The target is the Tetracyclin repressor-like C-terminal domain-containing protein from Kocuria.

Target sequence: MPGAPRAVRTGIREGIFHDVPANRIGASLCTGVHGWIAIEMHRPVLPGEDADAAYDRHVHALLRAWCTSTPLDA

Starting minibinder sequence: LDKNYEKLSEKEKIKYLSHLIDIDMLSVIMALFEDDDDGLSDDERLEKIKKKAIEIFNFYMKEIKKLKKPEKLERQLKRDFKFFLIIYNLIKNH

Here is the predicted structure of the unmutated complex.
Amino acid sequence: MPGAPRAVRTGIREGIFHDVPANRIGASLCTGVHGWIAIEMHRPVLPGEDADAAYDRHVHALLRAWCTSTPLDA
Amino acid sequence: LDKNYEKLSEKEKIKYLSHLIDIDMLSVIMALFEDDDDGLSDDERLEKIKKKAIEIFNFYMKEIKKLKKPEKLERQLKRDFKFFLIIYNLIKNH
Repeated sequence: MPGAPRAVRTGIREGIFHDVPANRIGASLCTGVHGWIAIEMHRPVLPGEDADAAYDRHVHALLRAWCTSTPLDA
Repeated sequence: LDKNYEKLSEKEKIKYLSHLIDIDMLSVIMALFEDDDDGLSDDERLEKIKKKAIEIFNFYMKEIKKLKKPEKLERQLKRDFKFFLIIYNLIKNH
């Protein structure tokens, strides 16, 4: 028998994300990021803030769907 | 790395490393979302995960830089690590 589990980690992660199983949130985000990276592997590496900034916007857009607040604007 | 890795062509090495990077970085990213019943405080567990992510990053960056054309894998690894850090900092600073 497992010992008494640490109380469900509800405070930190629930305060950030919607009440949905955490692994579903992680899987959704990872799929979106993986899709970006897979497409990007077909393109040459070009120095430039535009590609990095676009990736940052993509990640933050994905996070907006799952976050209960808008900490990403900070 | 697999003992047969050194026998691969550079194109095969890139494909193989790309796959391993995905697996290892996914593992530490998903760890940020999971509870672990190991007796650690939240701060201790997050620091352990971050240390592992840094070890993974350093390991693959070293292997990538041995390649003749490392730049696409470098970009992939940096994208994954940036994603890890965004989530890590979101959770850590909440």

All structures and binding outcomes here were predicted by computation, and none was measured.

The first mutant made two changes to the starting binder, our initial reference: Asp37→Ser in a loop and Ile86→Leu in helix 3. Asp37 had grazed target Ala4, and Ile86 had rested on target Val59. Introducing the pair was predicted to lower binding. Leu86 only skimmed target Val59 and Leu63, Ser37 found no steady partner, and the binder shifted, losing contacts with target Ile16 and Phe17. Poorer hydrophobic packing was a likely cause, though neither change could be blamed alone.

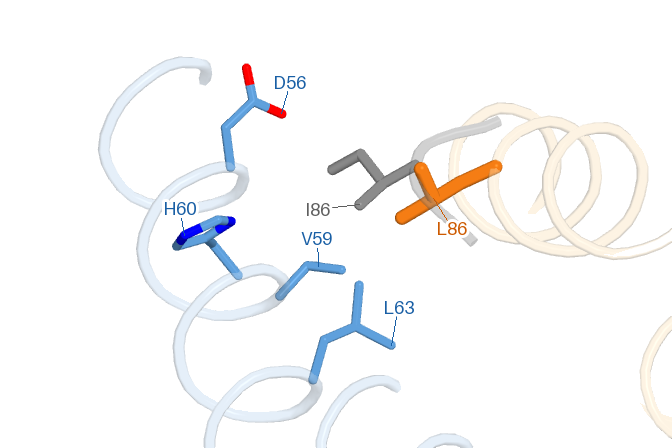
Ile86→Leu, with the old side chain in gray, the new one in orange, and target Asp56, Val59, His60 and Leu63 in blue. Throughout, dashed lines are the polar contacts of just the one model drawn; some don't hold up in repeat predictions, and the text doesn't count them.

Arg75→Asn replaced a helix 3 arginine that formed a salt bridge with target Glu40, lay against target Val45 and hydrogen-bonded to the target backbone at Glu40, Arg43 and Pro44. With this change, the binder was predicted to bind more loosely. Asn75 managed only a hydrogen bond to target Glu40, probably because a short, neutral amide lacks the reach and charge of arginine.

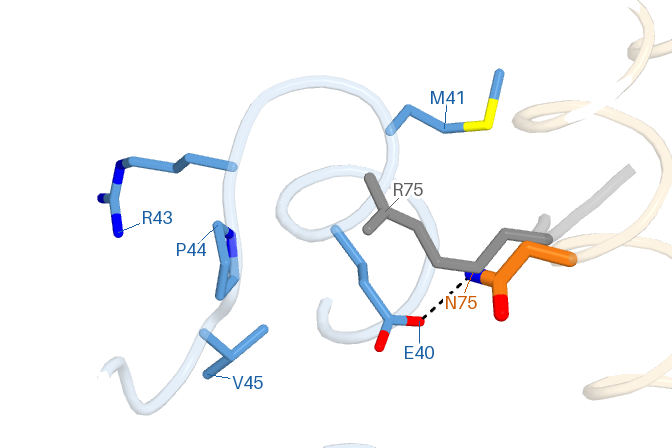
Arg75→Asn beside target Glu40, Arg43, Pro44 and Val45.

Ala31→Ser altered a helix 1 position with no lasting target contact. Binding was expected to stay level with the reference. Serine made no steady contact either, so its hydroxyl apparently had little to offer.

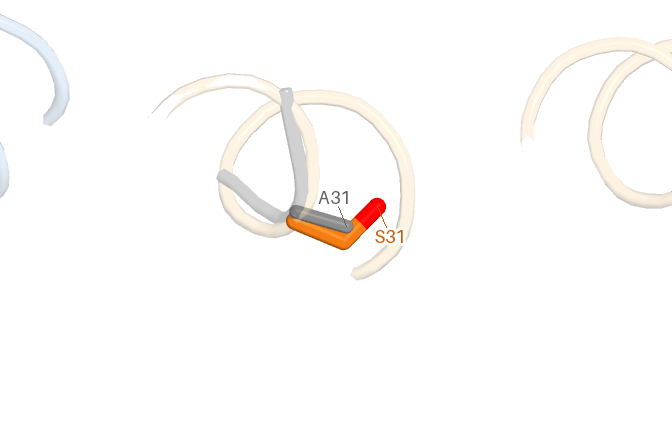
Ala31→Ser, with no target residue near enough to be drawn.

The next mutant paired Asp37→Tyr with Leu73→Val in helix 3. The old residues had brushed target Ala4 and Met41, respectively. With both included, the binder was predicted to track the reference closely. Tyr37 found no steady partner and Val73 still brushed target Met41, suggesting that both positions were peripheral.

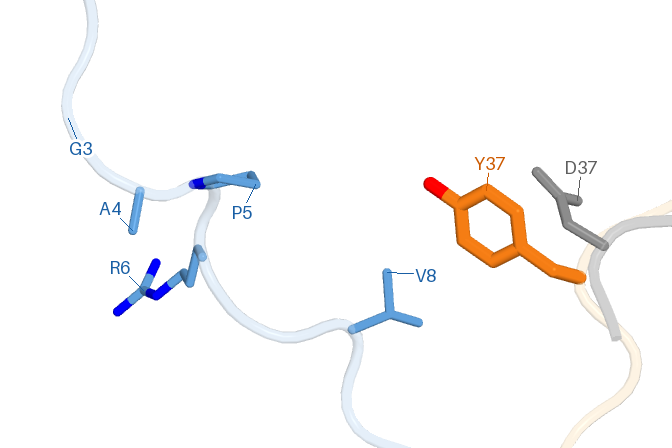
Asp37→Tyr near target Ala4, Pro5 and Arg6.

Phe33→His changed a helix 1 ring nestled among target Phe17, Ala22, Gly26 and Leu29. The computed outcome was a large loss of binding. The mutant could not be placed reliably on the target, so its contacts were unknown. Histidine is smaller and more polar than phenylalanine, and probably suited this hydrophobic patch poorly.

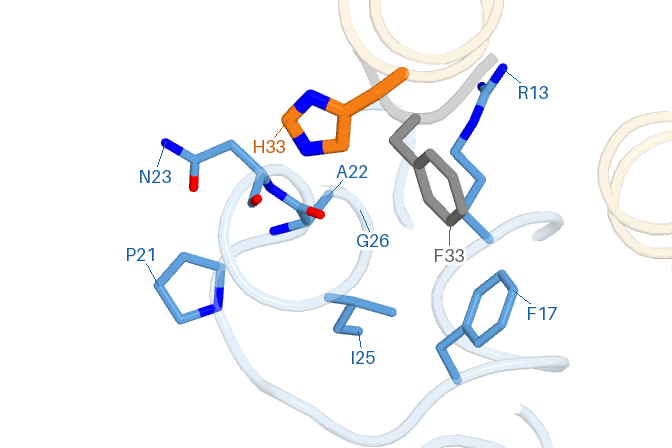
Phe33→His, with the mutant laid onto the reference pose, among target Phe17, Ala22, Ile25 and Gly26.

Leu40→Arg put a charge at a loop position that had no regular target contact. Introducing it was predicted to leave binding intact. Arg40 did not engage the target either, and the loss of contact between binder Phe33 and target Ala22 seemed to cost little.

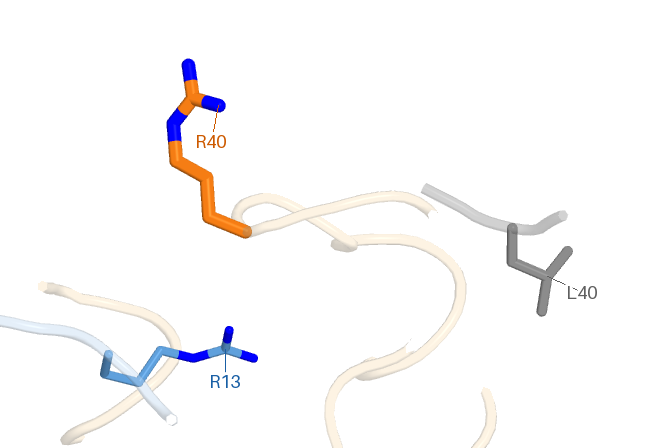
Leu40→Arg near target Arg13, with the old binder laid onto the new pose.

Asp37→Phe came with Glu71→Tyr in helix 3. Asp37 had lightly touched target Ala4, and Glu71 had leaned on target Val45. Binding was expected to decrease relative to the reference. Tyr71 kept that contact and Phe37 made no steady one, but the binder shifted. Although new contacts formed elsewhere, binder Arg75 lost its hydrogen bonds to target Arg43 and Pro44, and binder Phe33 left target Phe17. Those losses may have outweighed the gains.

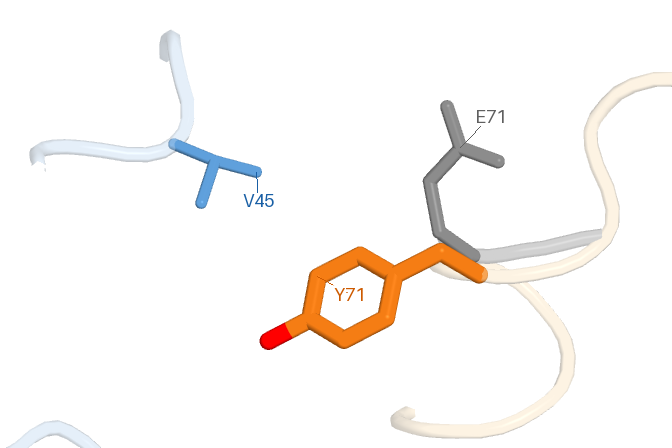
Glu71→Tyr beside target Val45.

Arg45→His in helix 2 was combined with Lys72→Gln in helix 3. Arg45 had sat near the like charge of target Arg13, while Lys72 had lain against target Met41 and hydrogen-bonded to its backbone. With these changes, the binder was predicted to fall far short of the reference. No dependable pose emerged. Losing the lysine's hold was a plausible cause, but the pairing left that unresolved.

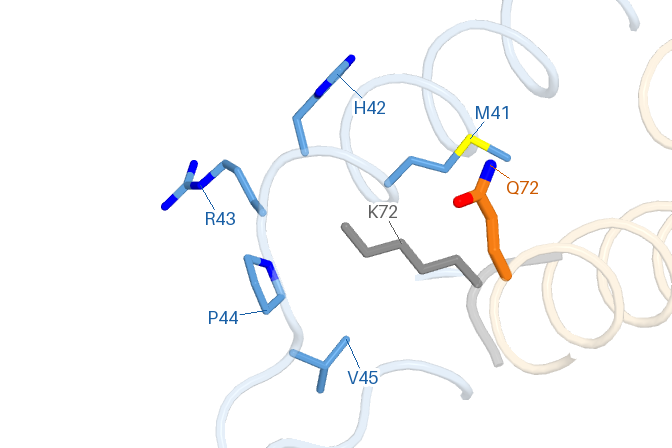
Lys72→Gln near target Met41, His42 and Arg43.

Another mutant joined Ser41→Thr, at a loop position with no steady target contact, to Lys72→Glu, replacing the lysine that held target Met41. The modelled outcome was a large loss of binding, and the binder's placement was again uncertain. Suspicion fell on position 72, since a carboxylate cannot donate a hydrogen bond to a backbone carbonyl, though Thr41 could have contributed.

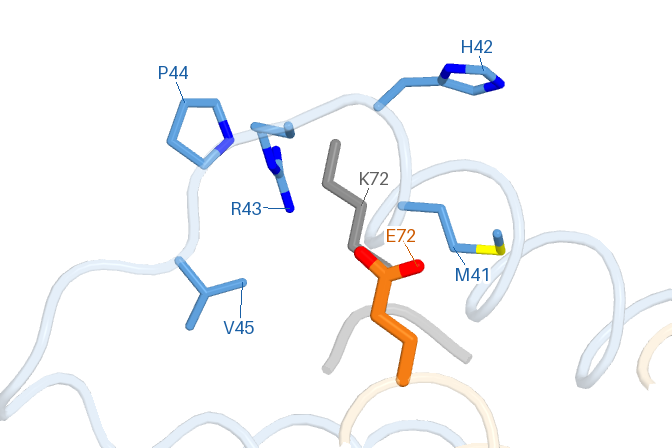
Lys72→Glu near target Met41, His42 and Arg43.

Asp80→Leu replaced a helix 3 acid in faint contact with target Val33, Ile37 and Tyr55. Introducing it was predicted to raise binding. Leu80 settled against target Ile37. Elsewhere, binder Asp22 hydrogen-bonded to target His34 and binder Phe33 reached target Ile25, while some packing by binder Phe83 and Ile86 was lost. Leucine probably helped by covering a hydrophobic surface where a charge would be costly to bury. This mutant became the reference, the first to displace the starting design.

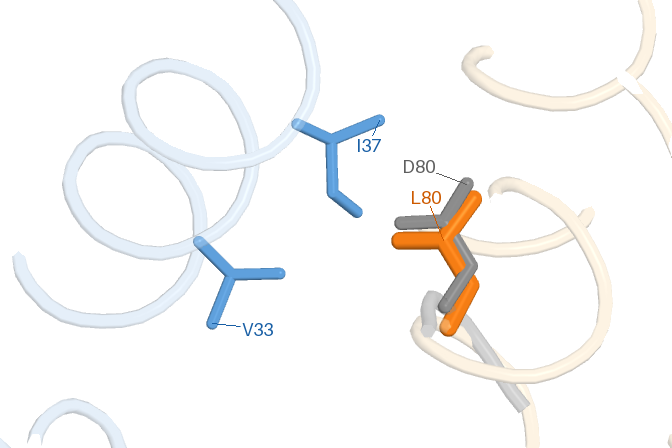
Asp80→Leu beside target Val33 and Ile37.

On that background came Phe57→Tyr, at a helix 2 position without steady target contact, and Leu80→Tyr, replacing the leucine on target Ile37. With both in place, the binder was predicted to bind more tightly. Tyr80 lay across target Val33 and Ile37 and hydrogen-bonded to target His34, taking over from binder Asp22. Tyr57 stayed out of the interface, so the likelier contributor was Tyr80, offering both a ring and a hydroxyl, although it was not tested alone. Both changes were carried forward.

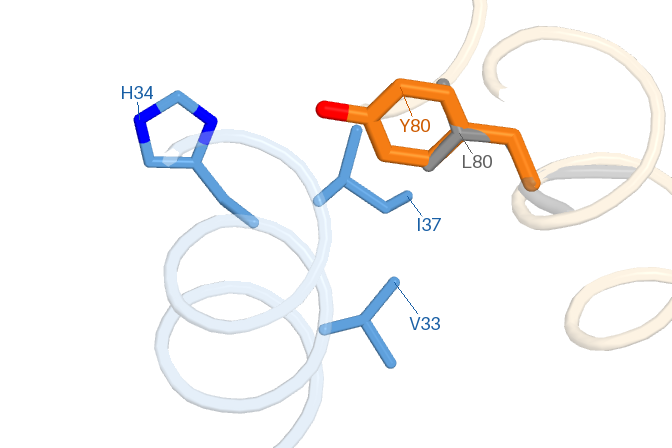
Leu80→Tyr beside target Val33, His34 and Ile37.

Asp35→Glu in the loop was paired with Ile87→Val in helix 3. In the current reference, Asp35 rested on target Ala7, and Ile87 grazed target Leu29 and Leu63. Binding was expected to stay level. Glu35 met target Pro5 and formed a salt bridge with target Arg6, while Val87 grazed only target Leu63. The bridge may have added little, as is common near solvent, or the changes may have offset each other. Neither was kept.

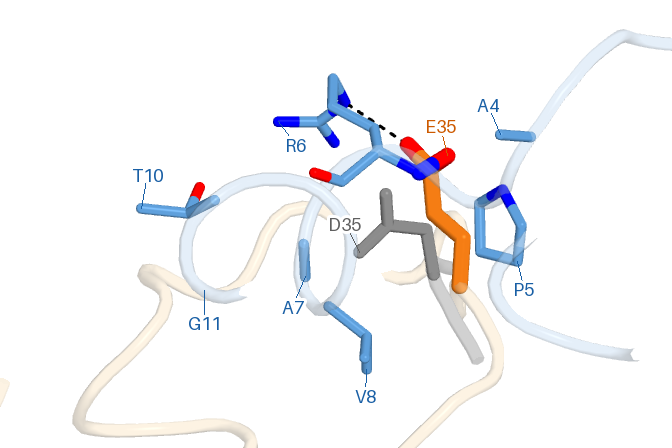
Asp35→Glu near target Pro5, Arg6 and Ala7.

Lys72→Glu was then made alone, where the lysine still held the side chain and backbone of target Met41. With this change, the binder was predicted to underperform the reference. Glu72 hardly reached target Met41, binder Glu71 left target Val45, and binder Arg75 lost its hydrogen bonds to the target backbone at Glu40 and Arg43. Removing the positively charged donor apparently loosened its neighbours too. The loss was milder than when Ser41→Thr accompanied it, but the reference also differed.

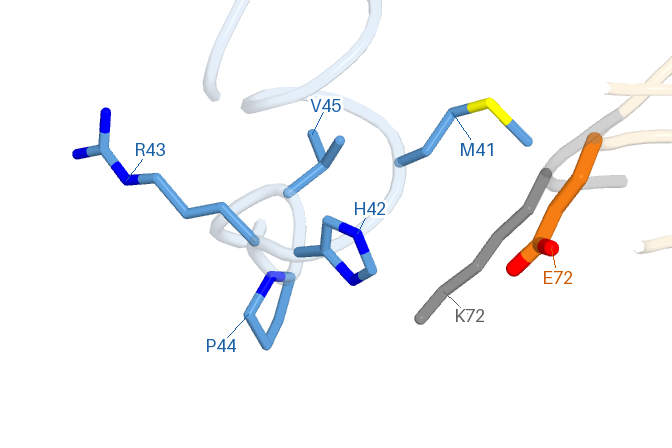
Lys72→Glu beside target Met41, Arg43, Pro44 and Val45.

Phe83→Leu and Ile91→Tyr both lay in helix 3. Phe83 had fitted against target Leu29, Val33 and Val59, whereas Ile91 had only skimmed target Ile12 and Ile16. The computed outcome was no real change in binding. Leu83 retained just target Val33, while Tyr91 spread over target Ile12, Arg13, Ile16 and Phe17. Packing gained at one site may have paid for packing lost at the other. The reference stayed as it was.

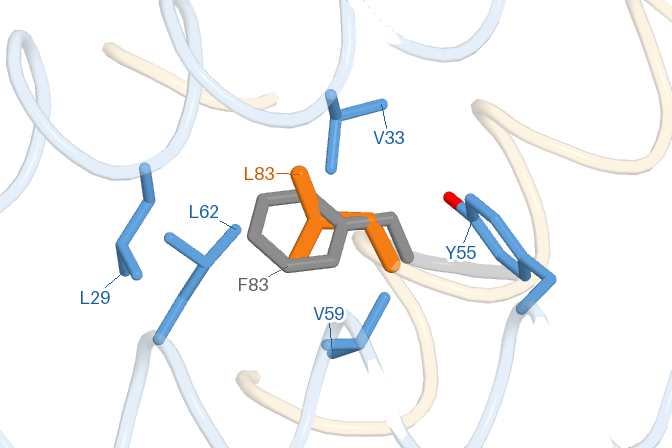
Phe83→Leu among target Leu29, Val33, Tyr55 and Val59.

Leu32→Phe in helix 1 was combined with Arg79→Glu in helix 3. Leu32 had no steady contact in this reference. Arg79 had formed salt bridges with target Glu40 and Asp52, rested on target Ile37 and Tyr55, and made a backbone hydrogen bond with that tyrosine. Introducing the pair was predicted to raise binding. Phe32 made a backbone hydrogen bond with target Arg13. Glu79 kept the packing and hydrogen bond but lost the salt bridges and sat near the like charge of target Glu40.

Meanwhile, binder Arg75 gained a salt bridge with target Asp52 while giving up hydrogen bonds to the target backbone, and binder Phe33 and Phe83 reached target Arg13 and Leu63, respectively. These adjustments may have compensated, but the contacts did not fully explain the gain or show which change produced it. Both changes entered the reference.

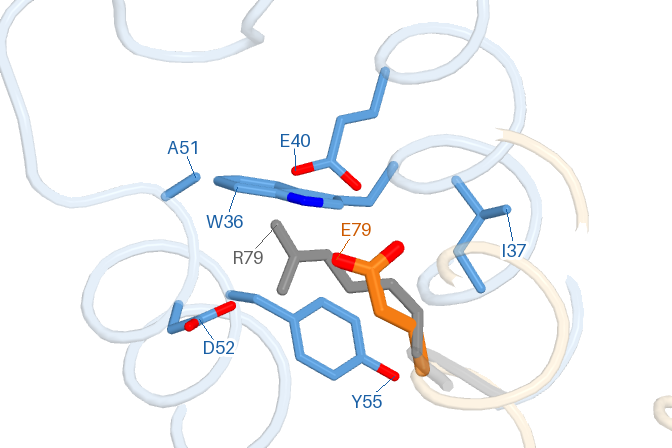
Arg79→Glu among target Ile37, Glu40, Asp52 and Tyr55.

Lys72→Arg and Leu90→Pro altered opposite ends of helix 3, where Lys72 held target Met41 and Leu90 lay against target Leu63, Pro71 and Leu72. With both changes, the binder was predicted to bind far more loosely. Arg72 preserved the lysine's contacts, but Pro90 merely brushed target Ile16. The binder shifted, and its Phe32 and Phe33 lost hold of target Arg13. Proline was the likelier culprit, since it removes the leucine's packing surface and lacks the backbone NH that a helix uses.

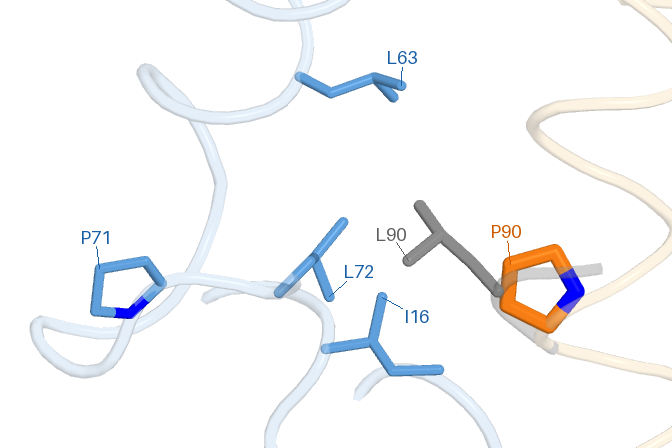
Leu90→Pro near target Ile16, Leu63, Pro71 and Leu72.

The best design overall therefore carried Leu32→Phe, Phe57→Tyr, Arg79→Glu and Asp80→Tyr. It was predicted to bind far better than the starting design, and its interface was modelled with confidence.

Final sequence: LDKNYEKLSEKEKIKYLSHLIDIDMLSVIMAFFEDDDDGLSDDERLEKIKKKAIEIYNFYMKEIKKLKKPEKLERQLKEYFKFFLIIYNLIKNH

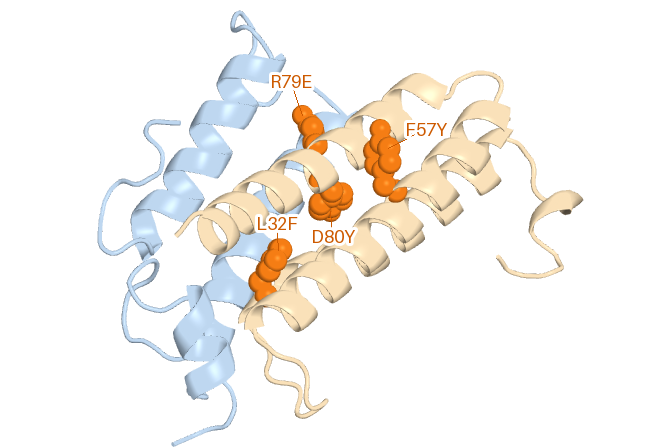
The final complex, with the target in pale blue, the binder in pale orange, and side chains that differ from the start as orange spheres.

Taken together, the predictions favored a binder whose helices 1 and 3 covered the target's hydrophobic surface. They favored phenylalanine at binder position 33, against target Phe17, Ile25 and Leu29, with binder Leu26, Ile29 and Met30 gathered around target Cys30. At position 80 they preferred an uncharged side chain that could cover target Ile37, and the best design used a tyrosine that also hydrogen-bonded to target His34. Hydrophobic residues at binder positions 83 and 90 extended the packing to target Val59 and Leu63.

Near target Glu40 and Met41, the predictions favored long, positively charged hydrogen-bond donors at binder positions 72 and 75. Position 79 did not need a positive charge, at least alongside Phe32. The single changes to avoid were histidine at 33, glutamate at 72 and asparagine at 75, and proline at 90 was a strong suspect from a paired mutant. The changes tried at binder positions 31 and 40, which made no steady target contact, brought no predicted benefit.